# Reading a nanobody interface with an AlpA family regulator

The target is an AlpA family transcriptional regulator from Sphingomonas, possibly a single domain of the protein.

Target sequence: MSAAPYWPRMLKRSTAAQYCELTPQQFDAEVYAGRLPVSVAMAGGPRWDRAALDTSLDEMSGGGNDWRKDQPGLRSAA

The binder is a nanobody (VHH) of 125 residues.

Starting sequence: EVQLLESGGGEVQPGGSLRLSCAASGFTFSNYNMSWYRQAPGKQREWVSTIIDIDSTWYAESVKGRFTISRDNAKNTLYLQMSSLRAEDTAVYYCAKWGAANGGKIGDESNIDYWGQGTLVTVKP

This is the structural model for those sequences.
């Protein structure tokens, strides 16, 4: 994984949508539906916390991660 | 300490308009998401609108197209412009400050770390 991308911790709208494999319009719809979190206000404009996105995405998967939480895998650099 | 002081409530005829204000102090206003919530008599408090920054605005379906949230960060003030008011809009309206942390989900009250005292809006039948 020598070329694996690092996602920043705080994502602009377009980057947050890409992280979720959504168009920006689809991403907005998921935020409106209450399935994805809203951004936080930061200098330079709104940013999405990647950890909050991950939590929301885990919830969408039905919370079936418990049997896989010790599985080695790709994690964000923290 | 954080203070949120709502104003602009009152009585109005159906179809009328009101503008609510919330004067904020005790924190760096521009760094926080802000929301309006409302609570009608005998009902649970419900989310009305959220503003992330100047341009990122979100509305409950029941008010979309009729209400506009805005903020003036130089004046530390949150606004709610309400138009085409209906009897079902009668409620106490609360200014709500989000916590400093991660983005939460729209309408989730666990995001809110401080509430104003509220201002009453009455739309006559």
């Amino acid at each position: 994984m020598s070329a694996a991308p690092y996602w920043p911790r705080m994502l602009k709208r377009s980057t947050a949508a890409q992280y979720c494999e959504l168009t920006p319009q689809q991403f907005d719809a998921e935020v409106y539906a209450g399935r994805l979190p809203v951004s936080v206000a930061m200098a330079g404009g709104p940013r999405w916390d990647r950890a909050a996105l991950d939590t929301s995405l885990d919830e969408m998967s039905g919370g079936g991660n418990d049997w896989r939480k010790d599985q080695p895998g790709l994690r964000s650099a923290a | 300490e954080v203070q949120l002081l709502e104003s602009g409530g009152g009585e109005v005829q159906p179809g009328g308009s009101l503008r609510l204000s919330c004067a904020a102090s005790g924190f760096t206003f521009s760094n926080y998401n802000m929301s309006w919530y409302r609570q009608a008599p005998g009902k649970q408090r419900e989310w009305v609108s959220t503003i992330i920054d100047i341009d990122s605005t979100w509305y409950a379906e029941s008010v979309k197209g009729r209400f506009t949230i805005s903020r003036d960060n130089a004046k530390n003030t949150l606004y709610l412009q309400m138009s085409s008011l209906r009897a079902e809009d009668t409620a106490v309206y609360y200014c709500a400050k989000w916590g400093a942390a991660n983005g939460g989900k729209i309408g989730d009250e666990s995001n809110i770390d401080y509430w104003g005292q509220g201002t009453l809006v009455t739309v006559k039948p």

The site on the target combines helical residues V31, Y32, A52, S56 and E59 with loop residues G34 to V40 and D49. Numbering is sequential along each chain and follows no antibody scheme.

All structures and binding outcomes here are computed, and none has been tested by experiment. Each mutant is made from, and compared with, the parent sequence, meaning the best design so far.

## The CDR3 glycines and the edge of CDR2

Is the double swap G103A and G104M expected to enhance or reduce affinity?

Result: It is expected to reduce it. Binder G103 lightly brushes target P37 to V40 and A52, while binder G104 makes a backbone-to-backbone hydrogen bond with target V38. The mutant has no reliable modeled pose. Added side chains may crowd this close approach, though the two swaps cannot be judged separately.

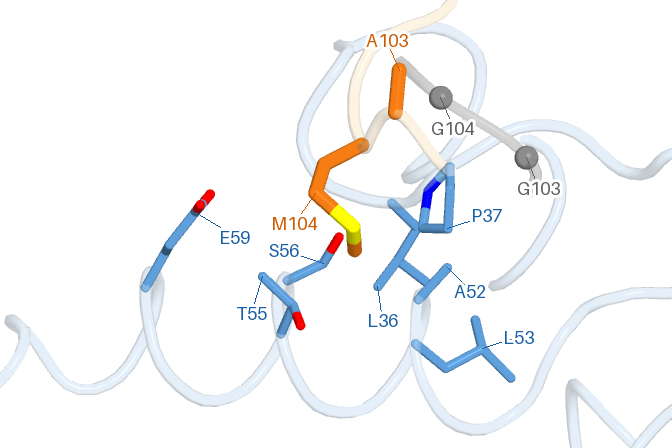
G103A and G104M on the parent's pose, with old side chains gray, new ones orange, and target residues, including L36, P37, A52 and S56, blue. In every panel, a dashed line is a polar contact in that particular model; some don't hold up in repeat predictions, and the text doesn't count them.

What is the predicted impact of Y59I on binding strength?

Result: Predicted binding strength increases, and this mutant becomes the parent sequence. Tyrosine and isoleucine at this CDR2 position both only graze target Y32, so the contacts do not explain the gain.

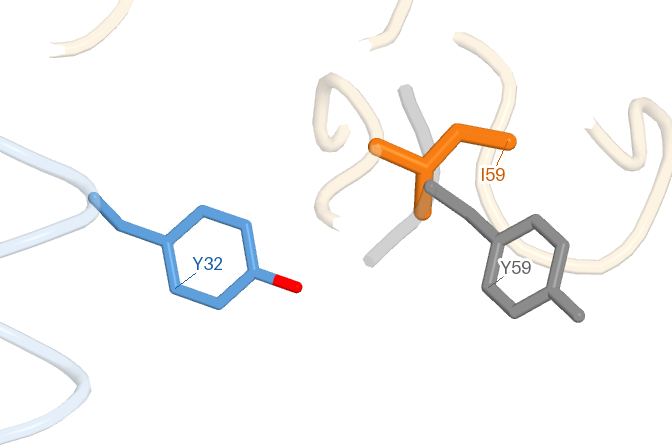
Y59I beside target Y32.

## CDR3 against the target's nonpolar patch

Are G103Y and I106Q together predicted to make a weaker binder?

Result: Yes, a far weaker one is predicted. Binder I106 rests against target V31 and V38, and binder G103 skims P37 and A52. The mutant cannot be placed with confidence. A polar amide facing valines and a ring replacing glycine are both plausible costs.

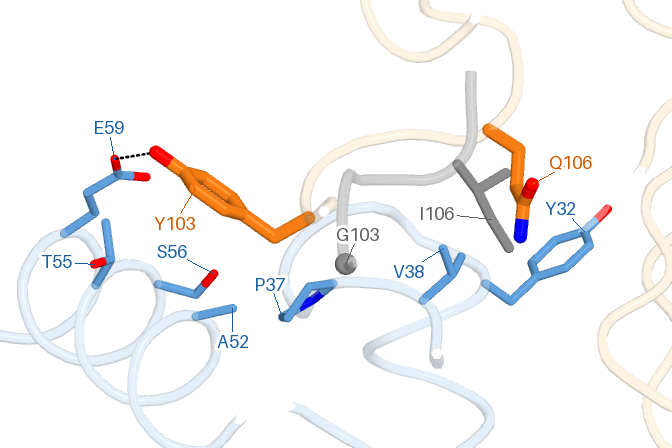
G103Y and I106Q with target residues including Y32, P37, V38 and A52.

Is I106W expected to raise or lower affinity?

Result: It is expected to lower it greatly. Isoleucine's fit against target V31 and V38 gives way to an uncertain pose. Tryptophan is also hydrophobic, which suggests that size and shape matter here too.

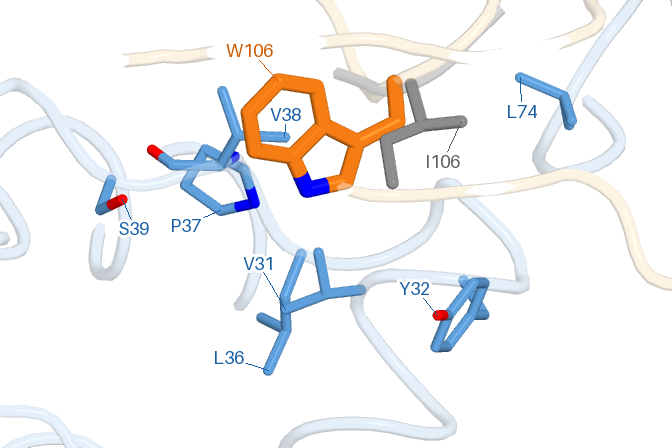
I106W on the parent's pose, with target residues including V31, Y32 and V38.

How does G103Q affect modeled binding strength?

Result: Modeled binding strength decreases. Glycine has only glancing contact with target P37 and A52, yet glutamine leaves no dependable pose. The loop may need glycine's small size or its unusual backbone freedom.

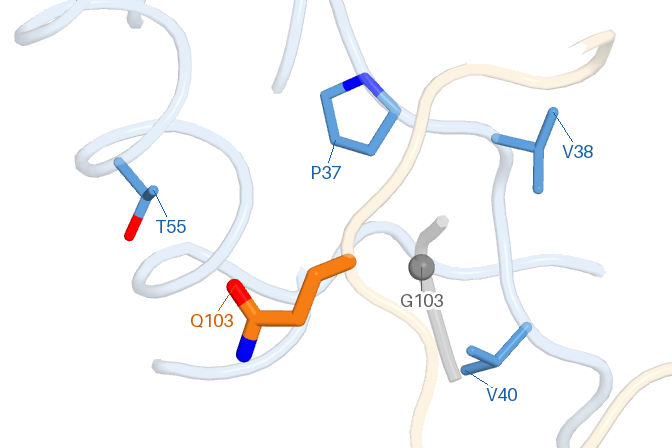
G103Q on the parent's pose, near target P37, V38, V40 and T55.

## CDR2 and CDR3 around target V38

Is I52M predicted to weaken the binder?

Result: Yes, weaker binding is predicted. Binder I52 lies against target V38, V40 and A41, whereas methionine keeps only V38, and the pose shifts. Binder I54 gains contact with target P46 and binder I59 gains a backbone hydrogen bond to target Y32, but binder W47 loses its contact with Y32. A branched side chain may hold this surface better than flexible methionine.

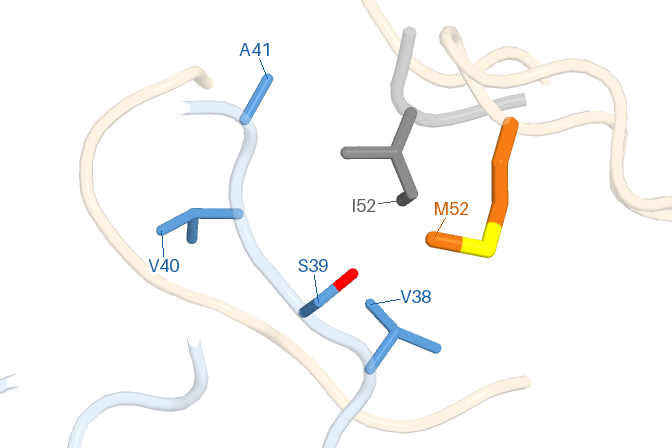
I52M beside target V38, S39, V40 and A41.

Is G104S expected to be affinity-enhancing or affinity-reducing?

Result: It is expected to be strongly reducing. Glycine's backbone hydrogen bonds to that of target V38, and with serine no convincing pose emerges. Serine could in principle make the same bond, so its side chain probably disfavors the required loop shape.

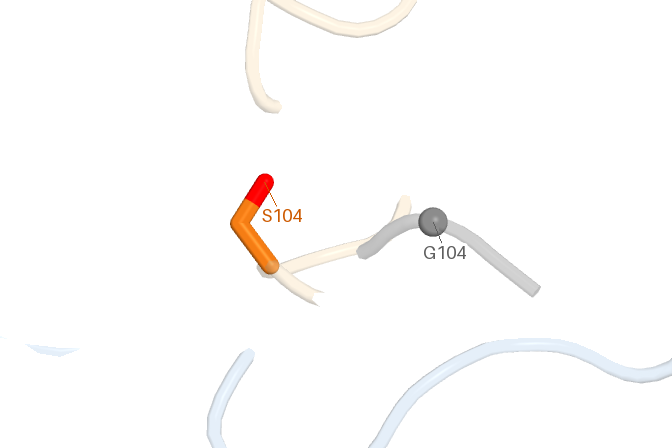
G104S on the parent's pose, with no target residue near enough to be drawn.

What does G103I do to predicted binding strength?

Result: Predicted binding strength falls sharply. Glycine sits lightly by target P37 and A52, while the isoleucine mutant has no trustworthy placement. Branching next to the backbone restricts its conformation, which may be why isoleucine costs more than glutamine.

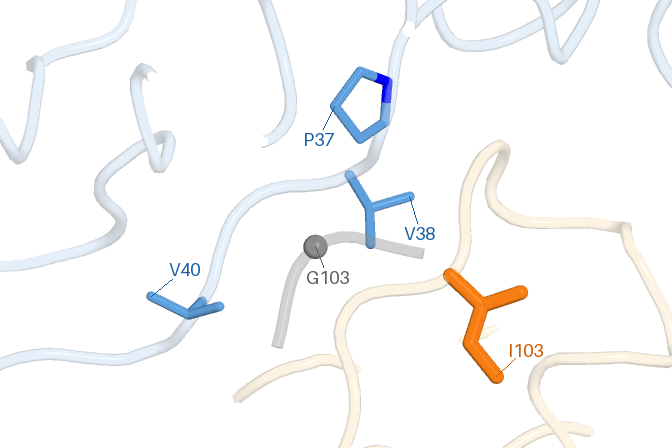
G103I on the parent's pose, near target P37, V38 and V40.

Does W58Y make the nanobody a weaker binder in the model?

Result: No, it is modeled as a stronger one, and W58Y joins Y59I in the parent sequence. Both rings contact target V31 and Y32, but tyrosine trades D28 for V38. Binder I59 gains a backbone hydrogen bond to target Y32, while binder W47 loses Y32 and binder I52 loses V40 and A41. The smaller ring may let CDR2 settle more favorably against the helix.

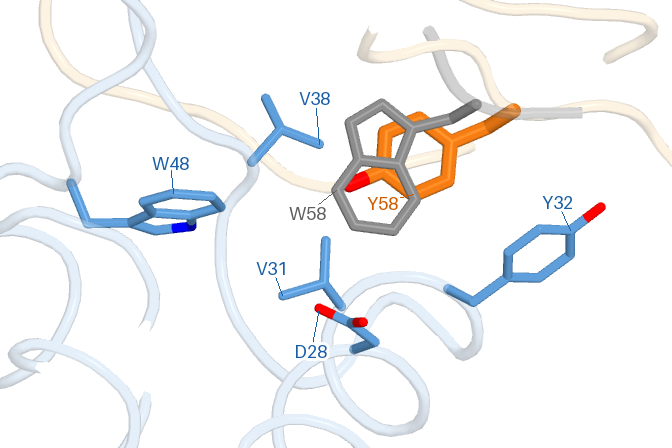
W58Y among target D28, V31, Y32, V38 and W48.

## CDR3 beside target G34 and E59

Is K105V expected to enhance or reduce affinity?

Result: It is expected to reduce it greatly. Binder K105 lies along target G34, R35 and S56 and forms a salt bridge with E59. The valine mutant's pose is unresolved. Short and uncharged, valine presumably replaces neither lysine's reach nor its charge pairing.

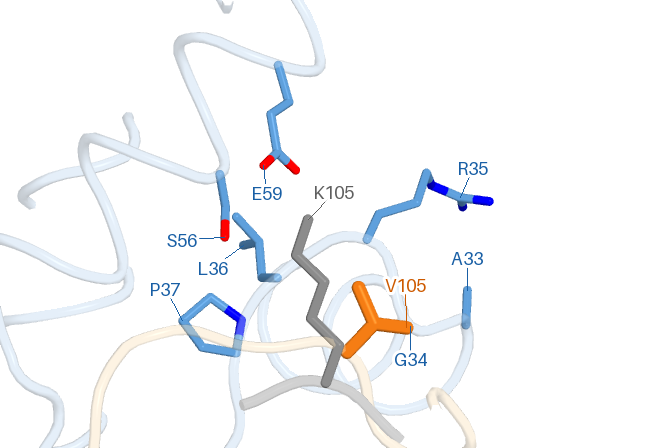
K105V on the parent's pose, with target residues including G34, R35, S56 and E59.

What is the computed impact of I106T on binding strength?

Result: Computed binding strength decreases. Isoleucine's packing against target V38 is replaced by hydrogen bonds from threonine to the backbone of target V31 and G34, and binder N102 loses its packing with target D49. The new bonds apparently do not repay these losses, perhaps because polar groups must first shed water.

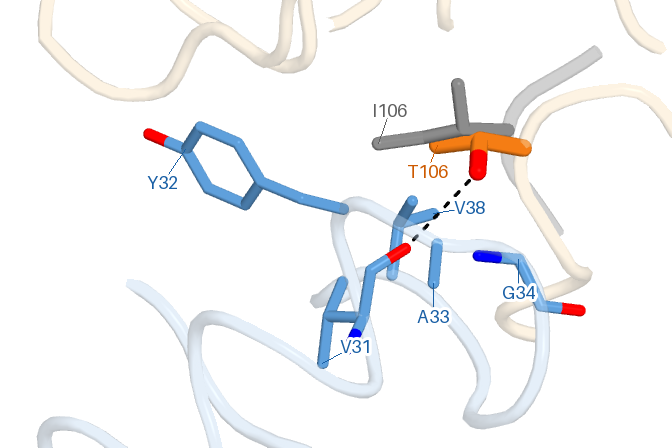
I106T near target V31, Y32, A33, G34 and V38.

## The aromatic and aliphatic side chains of CDR2

Is Y58F predicted to make a weaker binder?

Result: Yes, it is predicted to be weaker. Both rings meet target V31, Y32 and V38. The swap removes only a hydroxyl group, and the contacts do not reveal why that matters.

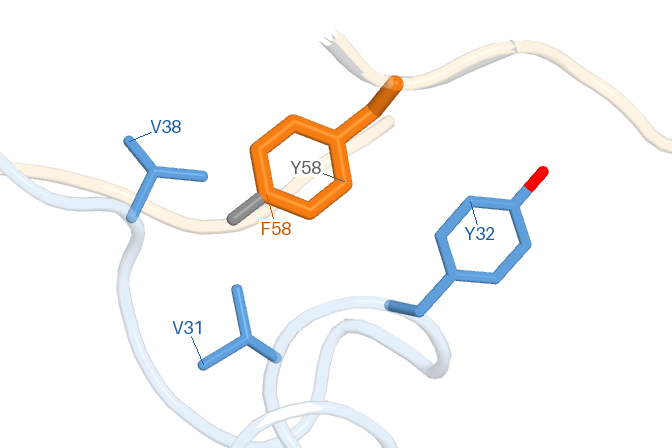
Y58F near target V31, Y32 and V38, with the parent laid onto the mutant's pose.

Are I52L and I54P together expected to raise or lower affinity?

Result: They are expected to raise it, and both enter the parent sequence. Leucine keeps isoleucine's contact with target V38, and binder position 54 has no consistent target contact before or after. Leucine may fit better, or proline may stiffen the loop, but neither swap is tested alone.

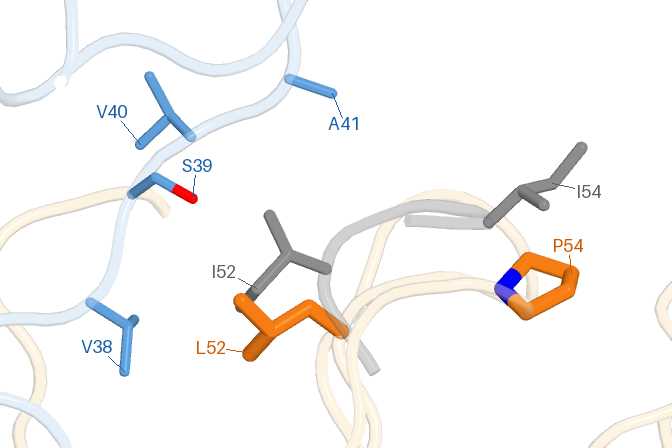
I52L and I54P with target V38, S39, V40 and A41.

## Contacts with target V38 and D49

How does I106Y change predicted binding strength?

Result: Predicted binding strength drops steeply. Isoleucine sits against target V38, whereas tyrosine yields no credible pose. As with tryptophan, an aromatic ring seems too bulky here.

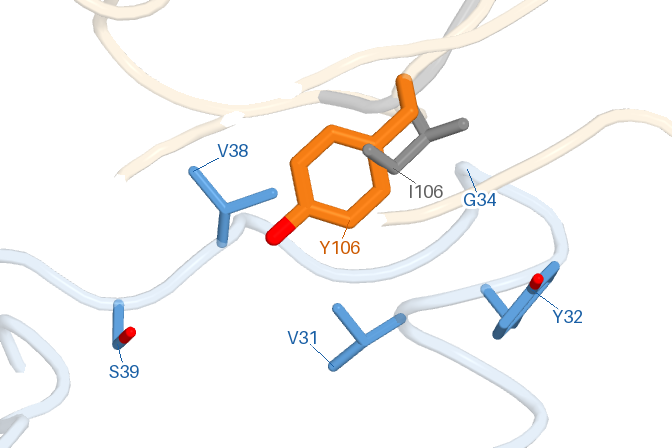
I106Y on the parent's pose, near target V31, Y32, G34, V38 and S39.

Do G103V and I106S together weaken modeled binding?

Result: Yes, modeled binding is far weaker. In the parent sequence, G103 brushes target P37 and A52 and I106 meets target V38, but the mutant cannot be positioned reliably. Either swap could be responsible, since both positions tolerate other replacements poorly.

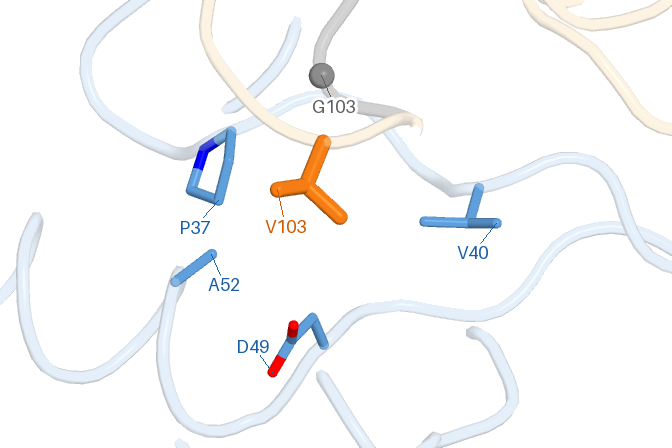
G103V near target P37, V40, D49 and A52.

Is the pair L52M and N102G expected to enhance or reduce affinity?

Result: It is expected to reduce it greatly. Methionine keeps leucine's contact with target V38 and adds S39. Binder N102 both rests against and hydrogen bonds to target D49, whereas glycine only grazes V40. Losing D49 is a plausible cost, but methionine also fares worse in the earlier I52M mutant, so both swaps may contribute.

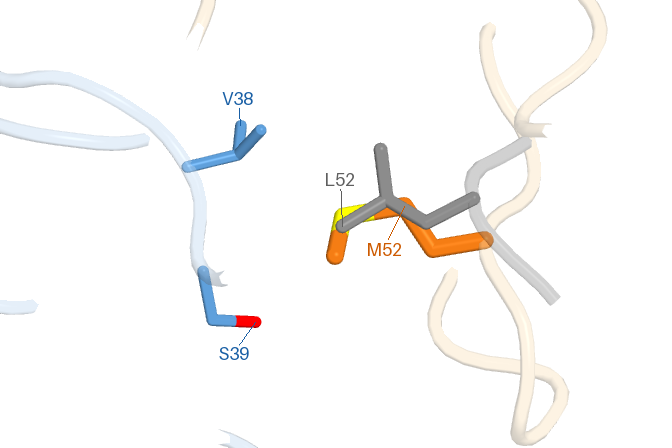
L52M beside target V38 and S39.

## The whole interface

The best design carries I52L, I54P, W58Y and Y59I. It is predicted to bind far better than the start, with moderate confidence in its modeled interface.

Final sequence: EVQLLESGGGEVQPGGSLRLSCAASGFTFSNYNMSWYRQAPGKQREWVSTILDPDSTYIAESVKGRFTISRDNAKNTLYLQMSSLRAEDTAVYYCAKWGAANGGKIGDESNIDYWGQGTLVTVKP

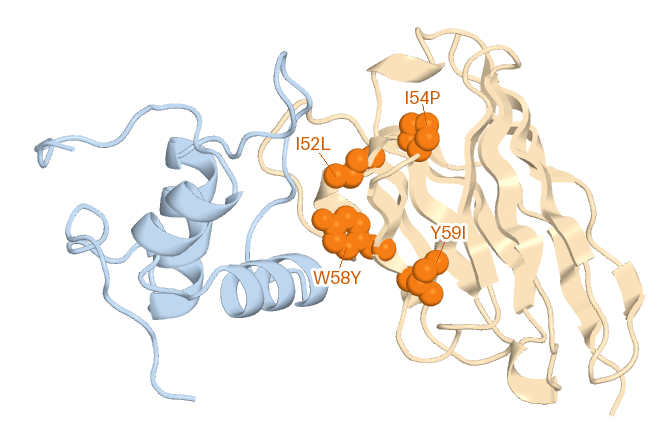
The final complex, with the target pale blue, the binder pale orange, and side chains that differ from the start as orange spheres.

The predictions favor a binder that surrounds target V38 with nonpolar side chains, here L52, W98 and I106, and pairs with its backbone through G104. In CDR2, they prefer tyrosine to tryptophan or phenylalanine at 58, against target V31 and Y32. They also favor isoleucine over tyrosine at 59, whose backbone bonds to Y32, and L52 with P54 as a pair.

In CDR3, the predictions favor a long, positive K105 reaching target S56 and E59, and the best design keeps a polar N102 bonded to target D49. They argue against replacing glycine at binder position 103 or 104, against aromatic or polar side chains at 106, against valine at 105, and against methionine at 52.